Thioredoxin is a small protein that reduces disulfide bonds in other proteins through a Cys-Gly-Pro-Cys motif, and the target here is a thioredoxin from Polyporaceae, a family of fungi. The binder is a nanobody, a single antibody domain that reaches its target mainly through three variable loops, CDR1 to CDR3. The structures described here are computed models, and every reported effect on binding is likewise a calculation about the interface, not a laboratory result.

Target, thioredoxin: MVVKAISGIEEYHSIINSDKVVLVEFWAQWCGPCRVMSPVFENMSNGTNGIQFFKVNIDDEDAISGEIGVRSIPMFVAFQHGRKIDQFIGASPPGLETLIHKVKASA

Starting nanobody: QVQLQESGGGLVQAGGSLRLSCKASGISFDDTLRTWYRQAPGKERELVALILGEDLPDTVDSVKGRFTISRDNVQNTVYLEMNNLKPEDTAVYYCNAFDLDSLASYWGQGTQVTVSS

This is the structural model for those sequences.
């Protein structure tokens, strides 16, 4: 499964309003820890059914970043029906794995 | 055809050491993420260690200071050096390779590690 980049606030709202669990990585090119965590996120998307995986480059998407309140990256947020249901902030592959396992039960 | 083969597992006493190997064929280390996972009986598979490219090794907190991931580019092999082993380290250990270019993920068949008290 390929992690798709979200472009624009209207697409973002459409995606997070899904009946399925949507998991979004917030990242930036200048983010050193994202260099490791983005590939980890991509690899985990291949091994996970029932969750949709997306990414947002915070430098390209000011409106999205402002709406969700990104303070630190990488940041991983799970949505369903337009609501944030859980999140994990930081460069910890086990932390991301825990988030994914928790939200799979909602998928 | 990409293949990953784990080896080096076995039975060891608590406090002992093992070195796991994951030999790859059909892929190179360039632009690949290499990861060790483990799965204990009755538990979910969990991440243990990873290495991206030449110089970005990392391990999870529960094994930090005890386990070390490394690579040998000539042998196309990733290693997991496990020291001061504990009974809770008992699991099947799997290696994974993720190709950043093709976005393909490959798994080995696993090697059993059993740590007796």
């Amino acid at each position: 499964m390929v992690v798709k980049a979200i472009s624009g606030i209207e697409e973002y709202h459409s995606i997070i309003n899904s009946d399925k669990v949507v998991l979004v990585e917030f990242w930036a090119q200048w983010c050193g820890p994202c260099r490791v965590m983005s590939p980890v996120f991509e690899n985990m998307s291949n091994g996970t059914n029932g969750i949709q995986f997306f990414k947002v480059n915070i430098d390209d998407e000011d409106a999205i970043s402002g709406e969700i309140g990104v303070r630190s990256i990488p940041m991983f947020v799970a949505f369903q029906h337009g609501r944030k249901i859980d999140q994990f902030i930081g460069a910890s592959p086990p932390g991301l794995e825990t988030l994914i396992h928790k939200v799979k039960a909602s998928a | 055809q990409v293949q990953l083969q784990e080896s080096g597992g076995g039975l060891v006493q608590a406090g002992g050491s093992l070195r796991l190997s994951c030999k790859a064929s059909g892929i190179s280390f360039d632009d690949t993420l290499r990861t060790w996972y483990r799965q204990a009986p009755g538990k979910e598979r969990e991440l243990v260690a990873l290495i991206l490219g030449e110089d970005l090794p990392d391990t999870v907190d529960s094994v930090k200071g005890r386990f070390t991931i490394s690579r040998d580019n000539v042998q196309n092999t990733v290693y997991l050096e496990m020291n001061n082993l504990k009974p809770e380290d008992t699991a099947v250990y799997y290696c994974n390779a993720f190709d950043l270019d093709s976005l393909a993920s490959y798994w080995g068949q696993g090697t059993q590690v059993t740590v007796s008290s």

Residues are numbered sequentially along each chain as shown, not by an antibody scheme. The site lies on two target helices and a nearby loop. One helix, just after the Cys-Gly-Pro-Cys motif, offers Val36, Pro39, Val40, Glu42, Asn43 and Asn46. The other offers Pro93, Pro94 and Glu97, and the loop adds Val2. The surface is thus largely greasy, with polar groups along one side.

In the starting model, the binder's Leu33, Leu50, Leu52, Leu56 and Leu100 cover the valines and prolines, helped by framework residues Leu47 and Val60. CDR3 handles the more polar side: Asn96 and Ser105 hydrogen-bond to Asn43, while Phe98 and Leu103 pack nearby.

## Step 1: Phe98Tyr

Phe98, in the binder's CDR3, rests against the target's Glu42 and Asn43. The replacement keeps the aromatic ring and adds a hydroxyl group. Predicted affinity decreases sharply, so Phe98 stays. The model no longer places the binder reliably, so no new contacts can be read from it. Perhaps the extra polar group is poorly accommodated where the plain ring packs.

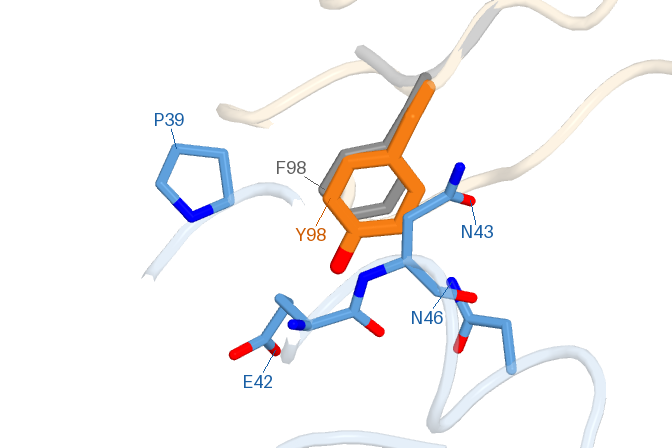
Phe98Tyr laid onto the earlier design's pose, with the old side chain gray, the new one orange and target residues Pro39, Glu42, Asn43 and Asn46 blue. Each close-up shows one of several predicted models, with close polar atoms joined by dashes; the text follows the consensus of the predictions, so the two can differ.

## Step 2: Arg34Met and Leu103His

Two replacements arrive together. Arg34, in CDR1, has no steady contact with the target. Leu103, in CDR3, packs on Val2 and Glu42, and its backbone hydrogen-bonds to Asn46. The modelled interaction gets stronger, and both replacements are carried forward. His103 keeps the packing and gains a hydrogen bond to Glu42, although the backbone bond to Asn46 is no longer seen and Leu47 loses its packing on Pro93. Met34 still touches nothing steadily. A polar histidine plausibly suits the acidic Glu42, but this pair alone cannot divide the credit.

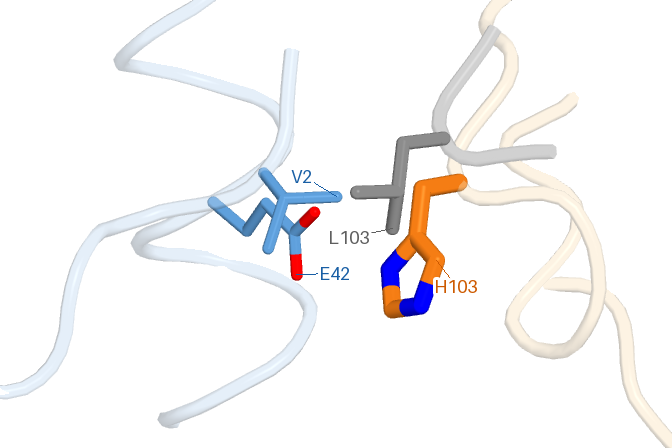
Leu103His beside target residues Val2 and Glu42.

## Step 3: Leu100Phe

Leu100, in CDR3, packs on the target's Pro39. Phenylalanine is also greasy, but larger and flat. The binder is predicted to bind far more weakly, and Leu100 is retained. The new model gives no trustworthy placement. The likeliest reason is size: the ring may need more room than this spot allows.

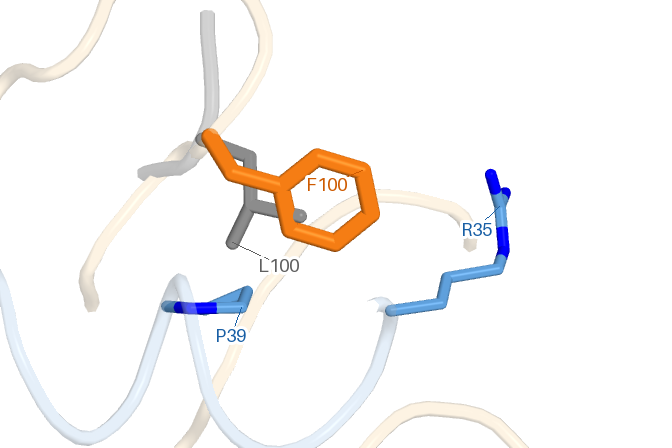
Leu100Phe near target residues Arg35 and Pro39.

## Step 4: Asp58Glu

Asp58, in CDR2, only grazes Pro93. Glutamate carries the same negative charge on a longer side chain. This replacement is expected to reduce affinity greatly, and the best design so far keeps Asp58. With the binder's position now uncertain, the contacts offer no explanation. One possibility is that the longer acid pushes its charge against a proline that cannot pair with it.

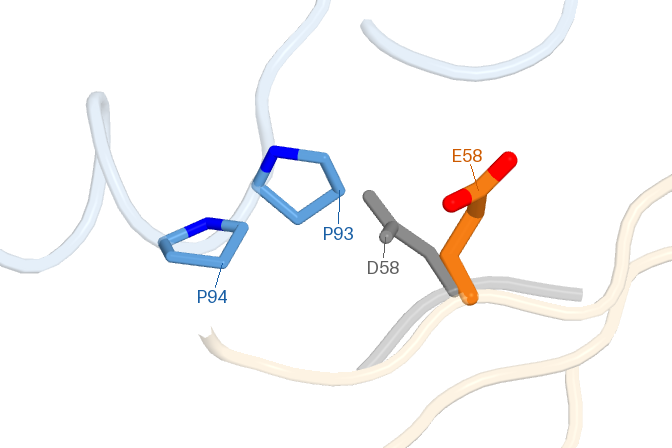
Asp58Glu laid onto the earlier design's pose, with target residues Pro93 and Pro94.

## Step 5: Phe98Arg

In the best design so far, Phe98 packs on Pro39 as well as Glu42 and Asn43. Arginine trades the ring for a long, positively charged chain, which might in principle attract Glu42. Instead, predicted binding is severely reduced, and the replacement is dropped. The model finds no dependable arrangement for it. Any attraction to Glu42 apparently fails to repay the loss of the greasy ring.

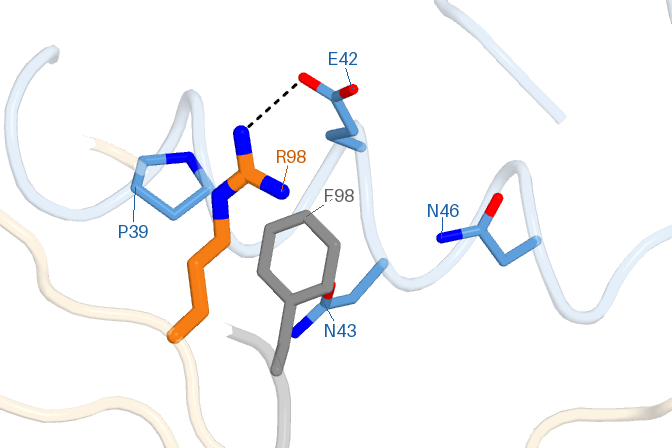
Phe98Arg near target residues Pro39, Glu42, Asn43 and Asn46.

## Step 6: His103Phe

His103 packs on Val2 and Glu42 and hydrogen-bonds to Glu42. Phenylalanine retains a flat ring but cannot form that bond. The modelled interaction gets much weaker, so His103 remains. Phe103 still packs on both target residues; what disappears is the hydrogen bond. As this is a single replacement, it suggests that the polar character of histidine matters here, beyond simple coverage.

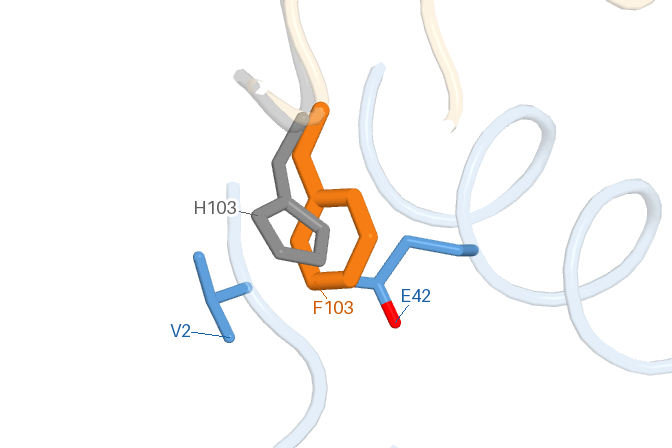
His103Phe beside target residues Val2 and Glu42.

## Step 7: Ser105Asn

Ser105, near the end of CDR3, hydrogen-bonds to the target's Asn43. Asparagine can also form hydrogen bonds, but it is bulkier. Predicted affinity falls steeply, and Ser105 is kept. No reliable contacts emerge for Asn105. The added bulk is a reasonable suspect, since the ability to hydrogen-bond is not itself lost.

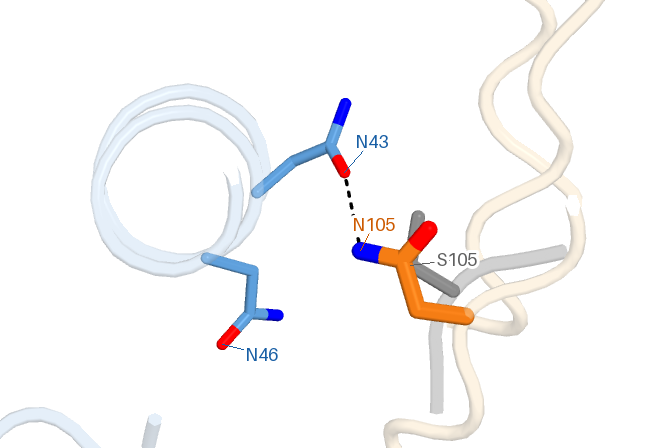
Ser105Asn near target residues Asn43 and Asn46.

## Step 8: Leu50Ile

Leu50, in CDR2, packs on Pro93. Isoleucine has the same number of atoms and is just as greasy, but it branches closer to the backbone. The variant is predicted to bind more tightly than neither the best design nor its equal: it is plainly weaker, and Leu50 stays. Ile50 still packs on Pro93, so the contacts do not explain the drop. The different shape may simply fit less well.

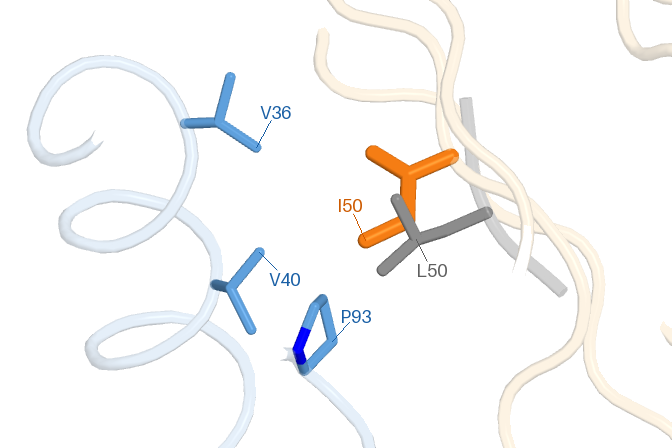
Leu50Ile near target residues Val36, Val40 and Pro93.

## Step 9: Asp101Ile and His103Leu

Asp101, in CDR3, has no steady target contact. His103 packs on Val2 and Glu42 and hydrogen-bonds to Glu42; this replacement returns it to the starting leucine. Together, the two are expected to reduce affinity, and neither is adopted. Leu103 packs on Glu42 alone, without the hydrogen bond or the contact with Val2, while Ile101 still touches nothing steadily. Losing the polar partner for Glu42 probably contributes, though the share due to Asp101Ile is unknown.

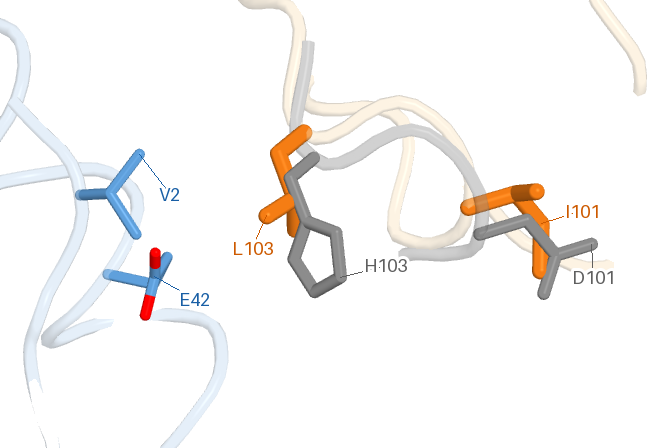
Asp101Ile and His103Leu, with target residues Val2 and Glu42.

## Step 10: Leu50Gly

Leu50 again starts from its packing on Pro93. Glycine removes the side chain altogether. Predicted binding is drastically reduced, and the best design so far is unaltered. The binder can no longer be placed with confidence. The simplest inference is that glycine leaves nothing to cover the greasy proline.

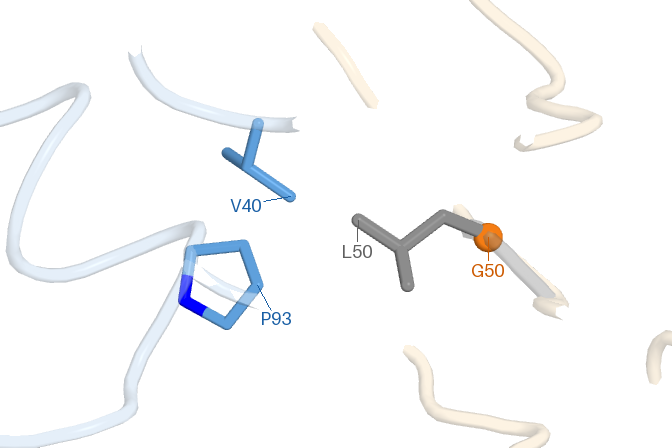
Leu50Gly laid onto the earlier design's pose, with target residues Val40 and Pro93.

## Step 11: Thr35Asn and Leu50Phe

Thr35, in CDR1, makes only slight contact with Asn43, while Leu50 packs on Pro93. Asparagine is larger and more polar than threonine; phenylalanine is larger than leucine. The pair is predicted to bind far more weakly, and both original residues stay. Neither new side chain has a dependable position. Added size at one or both places may be the trouble, but the pair cannot say which.

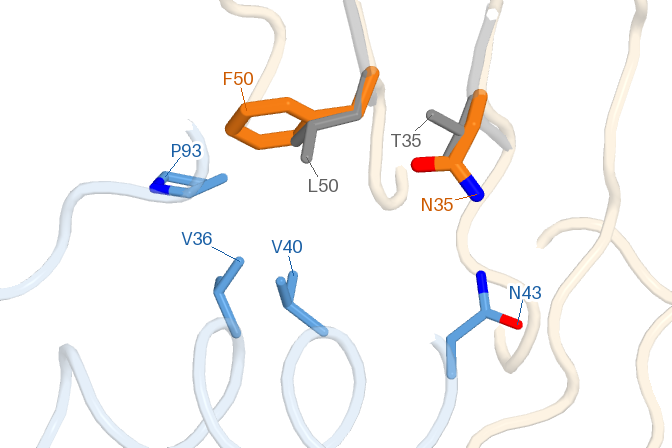
Thr35Asn and Leu50Phe laid onto the earlier design's pose, with target residues Val36, Val40, Asn43 and Pro93.

## Step 12: Asp58Ile

Asp58 sits at the edge of Pro93, hardly in contact. Isoleucine replaces its charge with a greasy, branched side chain. The modelled interaction gets stronger, and Ile58 joins the best design so far. It now packs on Pro93, while Leu56 gives up its contact with Val36. A greasy side chain suits a proline better than a charged one, which likely outweighs that loss.

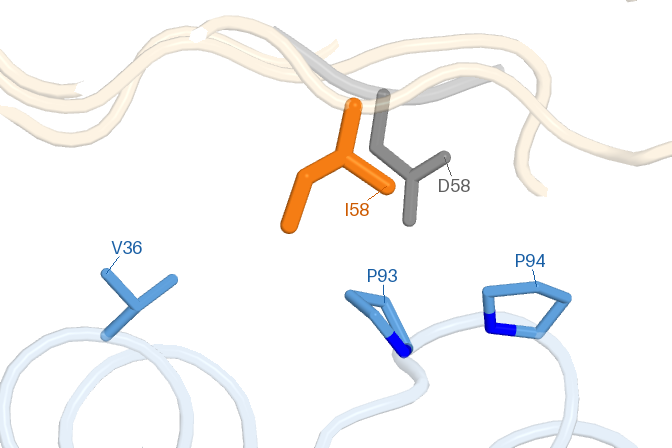
Asp58Ile near target residues Val36, Pro93 and Pro94.

## Step 13: Ser105Thr

Ser105 hydrogen-bonds to Asn43. Threonine keeps the hydroxyl and adds one methyl group. Predicted affinity increases, and Thr105 is carried forward. It hydrogen-bonds to both Asn43 and Asn46 and packs on Asn46; elsewhere, the binder's Glu44 comes to pack on His101. The small methyl probably adds contact without sacrificing the useful hydroxyl.

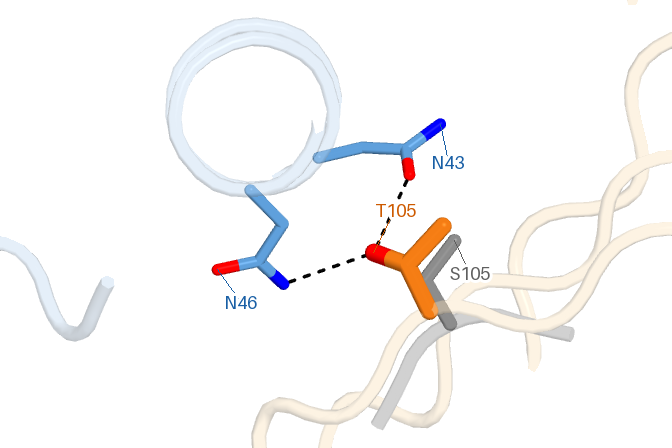
Ser105Thr beside target residues Asn43 and Asn46.

## Step 14: Leu50Tyr and Phe98Leu

Leu50 packs on Pro93; Phe98 packs on Pro39, Glu42 and Asn43. One replacement introduces a large aromatic ring with a hydroxyl, and the other removes a ring. This pair is expected to weaken binding severely, so neither is kept. No confident contacts remain at either position. Too much bulk at 50 and too little coverage at 98 are both plausible, but the effects cannot be separated.

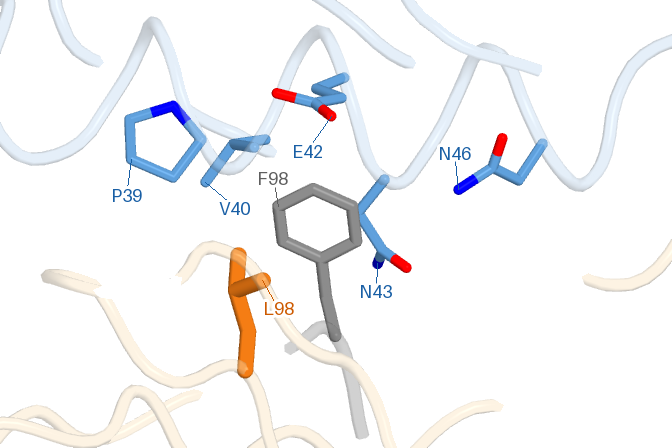
Phe98Leu near target residues Pro39, Val40, Glu42, Asn43 and Asn46.

## Step 15: Ile58Asp

Ile58 packs on Pro93. This replacement restores the starting aspartate within the otherwise improved design. The modelled interaction gets far weaker, and Ile58 remains. Asp58 again barely meets Pro93. Leu56 regains Val36, but Glu44 loses His101. Since nothing else changes in the sequence, the result supports a greasy residue at 58.

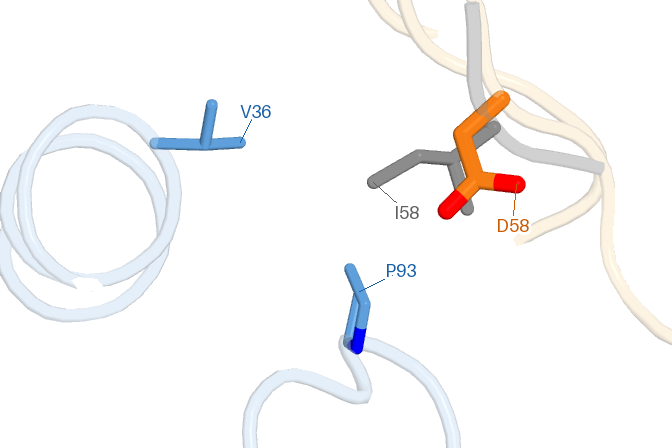
Ile58Asp near target residues Val36 and Pro93.

## Step 16: Leu52Phe

Leu52, in CDR2, packs on Val36. Phenylalanine offers a wider greasy surface. Predicted binding is essentially unchanged, and the best design so far keeps Leu52. Phe52 reaches Arg35 and Pro39 as well as Val36, yet this broader contact brings no predicted gain. The contacts do not reveal what offsets it.

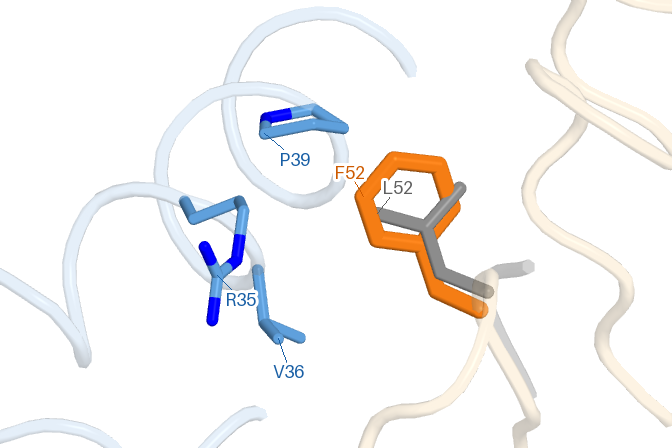
Leu52Phe near target residues Arg35, Val36 and Pro39.

## Step 17: Leu33Ile and Phe98Tyr

Leu33, in CDR1, packs on Pro39 and Val40, while Phe98 packs on Pro39, Glu42 and Asn43. The combination is predicted to bind much more weakly, and both replacements are set aside. Ile33 loses Val40. Tyr98 keeps the packing of Phe98 and even adds a hydrogen bond to Glu42. That bond evidently does not rescue the pair, though the contacts cannot apportion the loss.

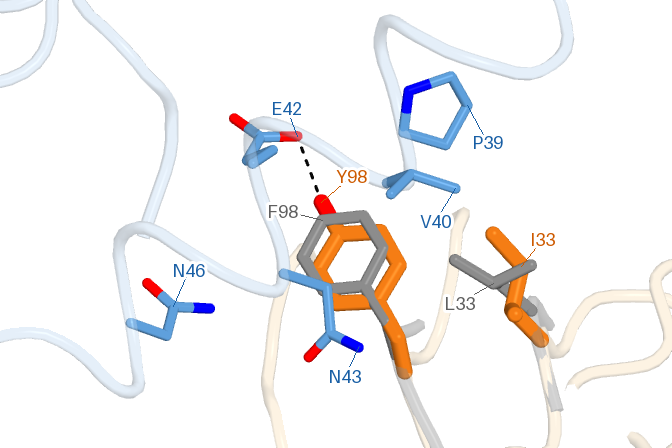
Leu33Ile and Phe98Tyr, with target residues Pro39, Val40, Glu42, Asn43 and Asn46.

## Step 18: Phe98Pro

Phe98 packs on Pro39, Glu42 and Asn43. Proline is smaller, has no aromatic ring and stiffens the backbone. Predicted affinity drops heavily, and Phe98 is retained. The model offers no reliable placement. Loss of the ring's broad surface is a likely cause, perhaps along with the stiffer loop.

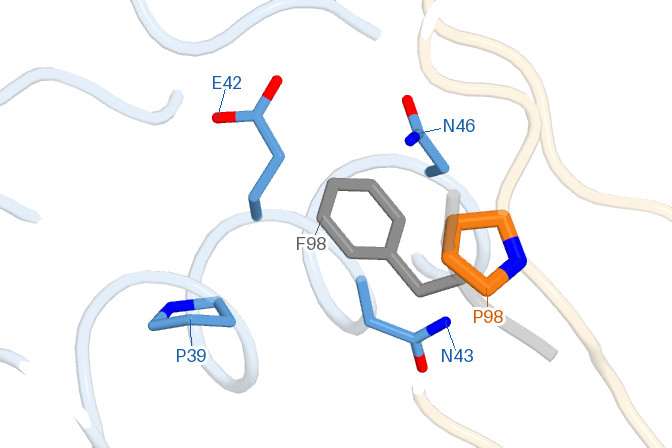
Phe98Pro near target residues Pro39, Glu42, Asn43 and Asn46.

## The final design

The best design overall is the one reached at Step 13. It carries Arg34Met, Asp58Ile, Leu103His and Ser105Thr, and is predicted to bind far more tightly than the starting nanobody.

Final nanobody: QVQLQESGGGLVQAGGSLRLSCKASGISFDDTLMTWYRQAPGKERELVALILGEDLPITVDSVKGRFTISRDNVQNTVYLEMNNLKPEDTAVYYCNAFDLDSHATYWGQGTQVTVSS

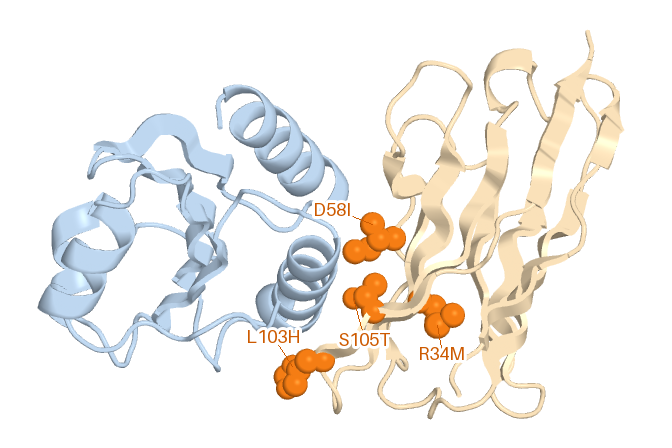
The whole final complex, with the target pale blue, the binder pale orange and the side chains that differ from the start shown as orange spheres.

## What this target wants from a binder

The predictions favor a greasy core with a few well-placed polar groups. Against Pro93, they favor leucine at 50 and isoleucine at 58. At 50, isoleucine and glycine each look worse alone, and the larger rings fail only in pairs, so their fault is less certain. At 58, both acids are disfavored.

Against Pro39 and its neighbors, the predictions favor leucine at 100 rather than phenylalanine, and phenylalanine at 98. Tyrosine, arginine and proline each fare badly at 98 alone; leucine was tried only beside another replacement. Leu33 also covers this region, but its own importance is not isolated. Position 52 tolerates either leucine or phenylalanine.

On the polar side, histidine at 103 suits Glu42, with phenylalanine clearly disfavored. A small hydroxyl side chain at 105 suits Asn43 and Asn46: threonine is favored over serine, and bulkier asparagine is not. Asn96 also hydrogen-bonds to Asn43, though it was never varied. The value of Met34 remains unknown.

The broader lesson is to match greasy with greasy and polar with polar, while respecting size. Extra contacts or hydrogen bonds do not guarantee stronger predicted binding, and only experiments can show whether this design binds at all.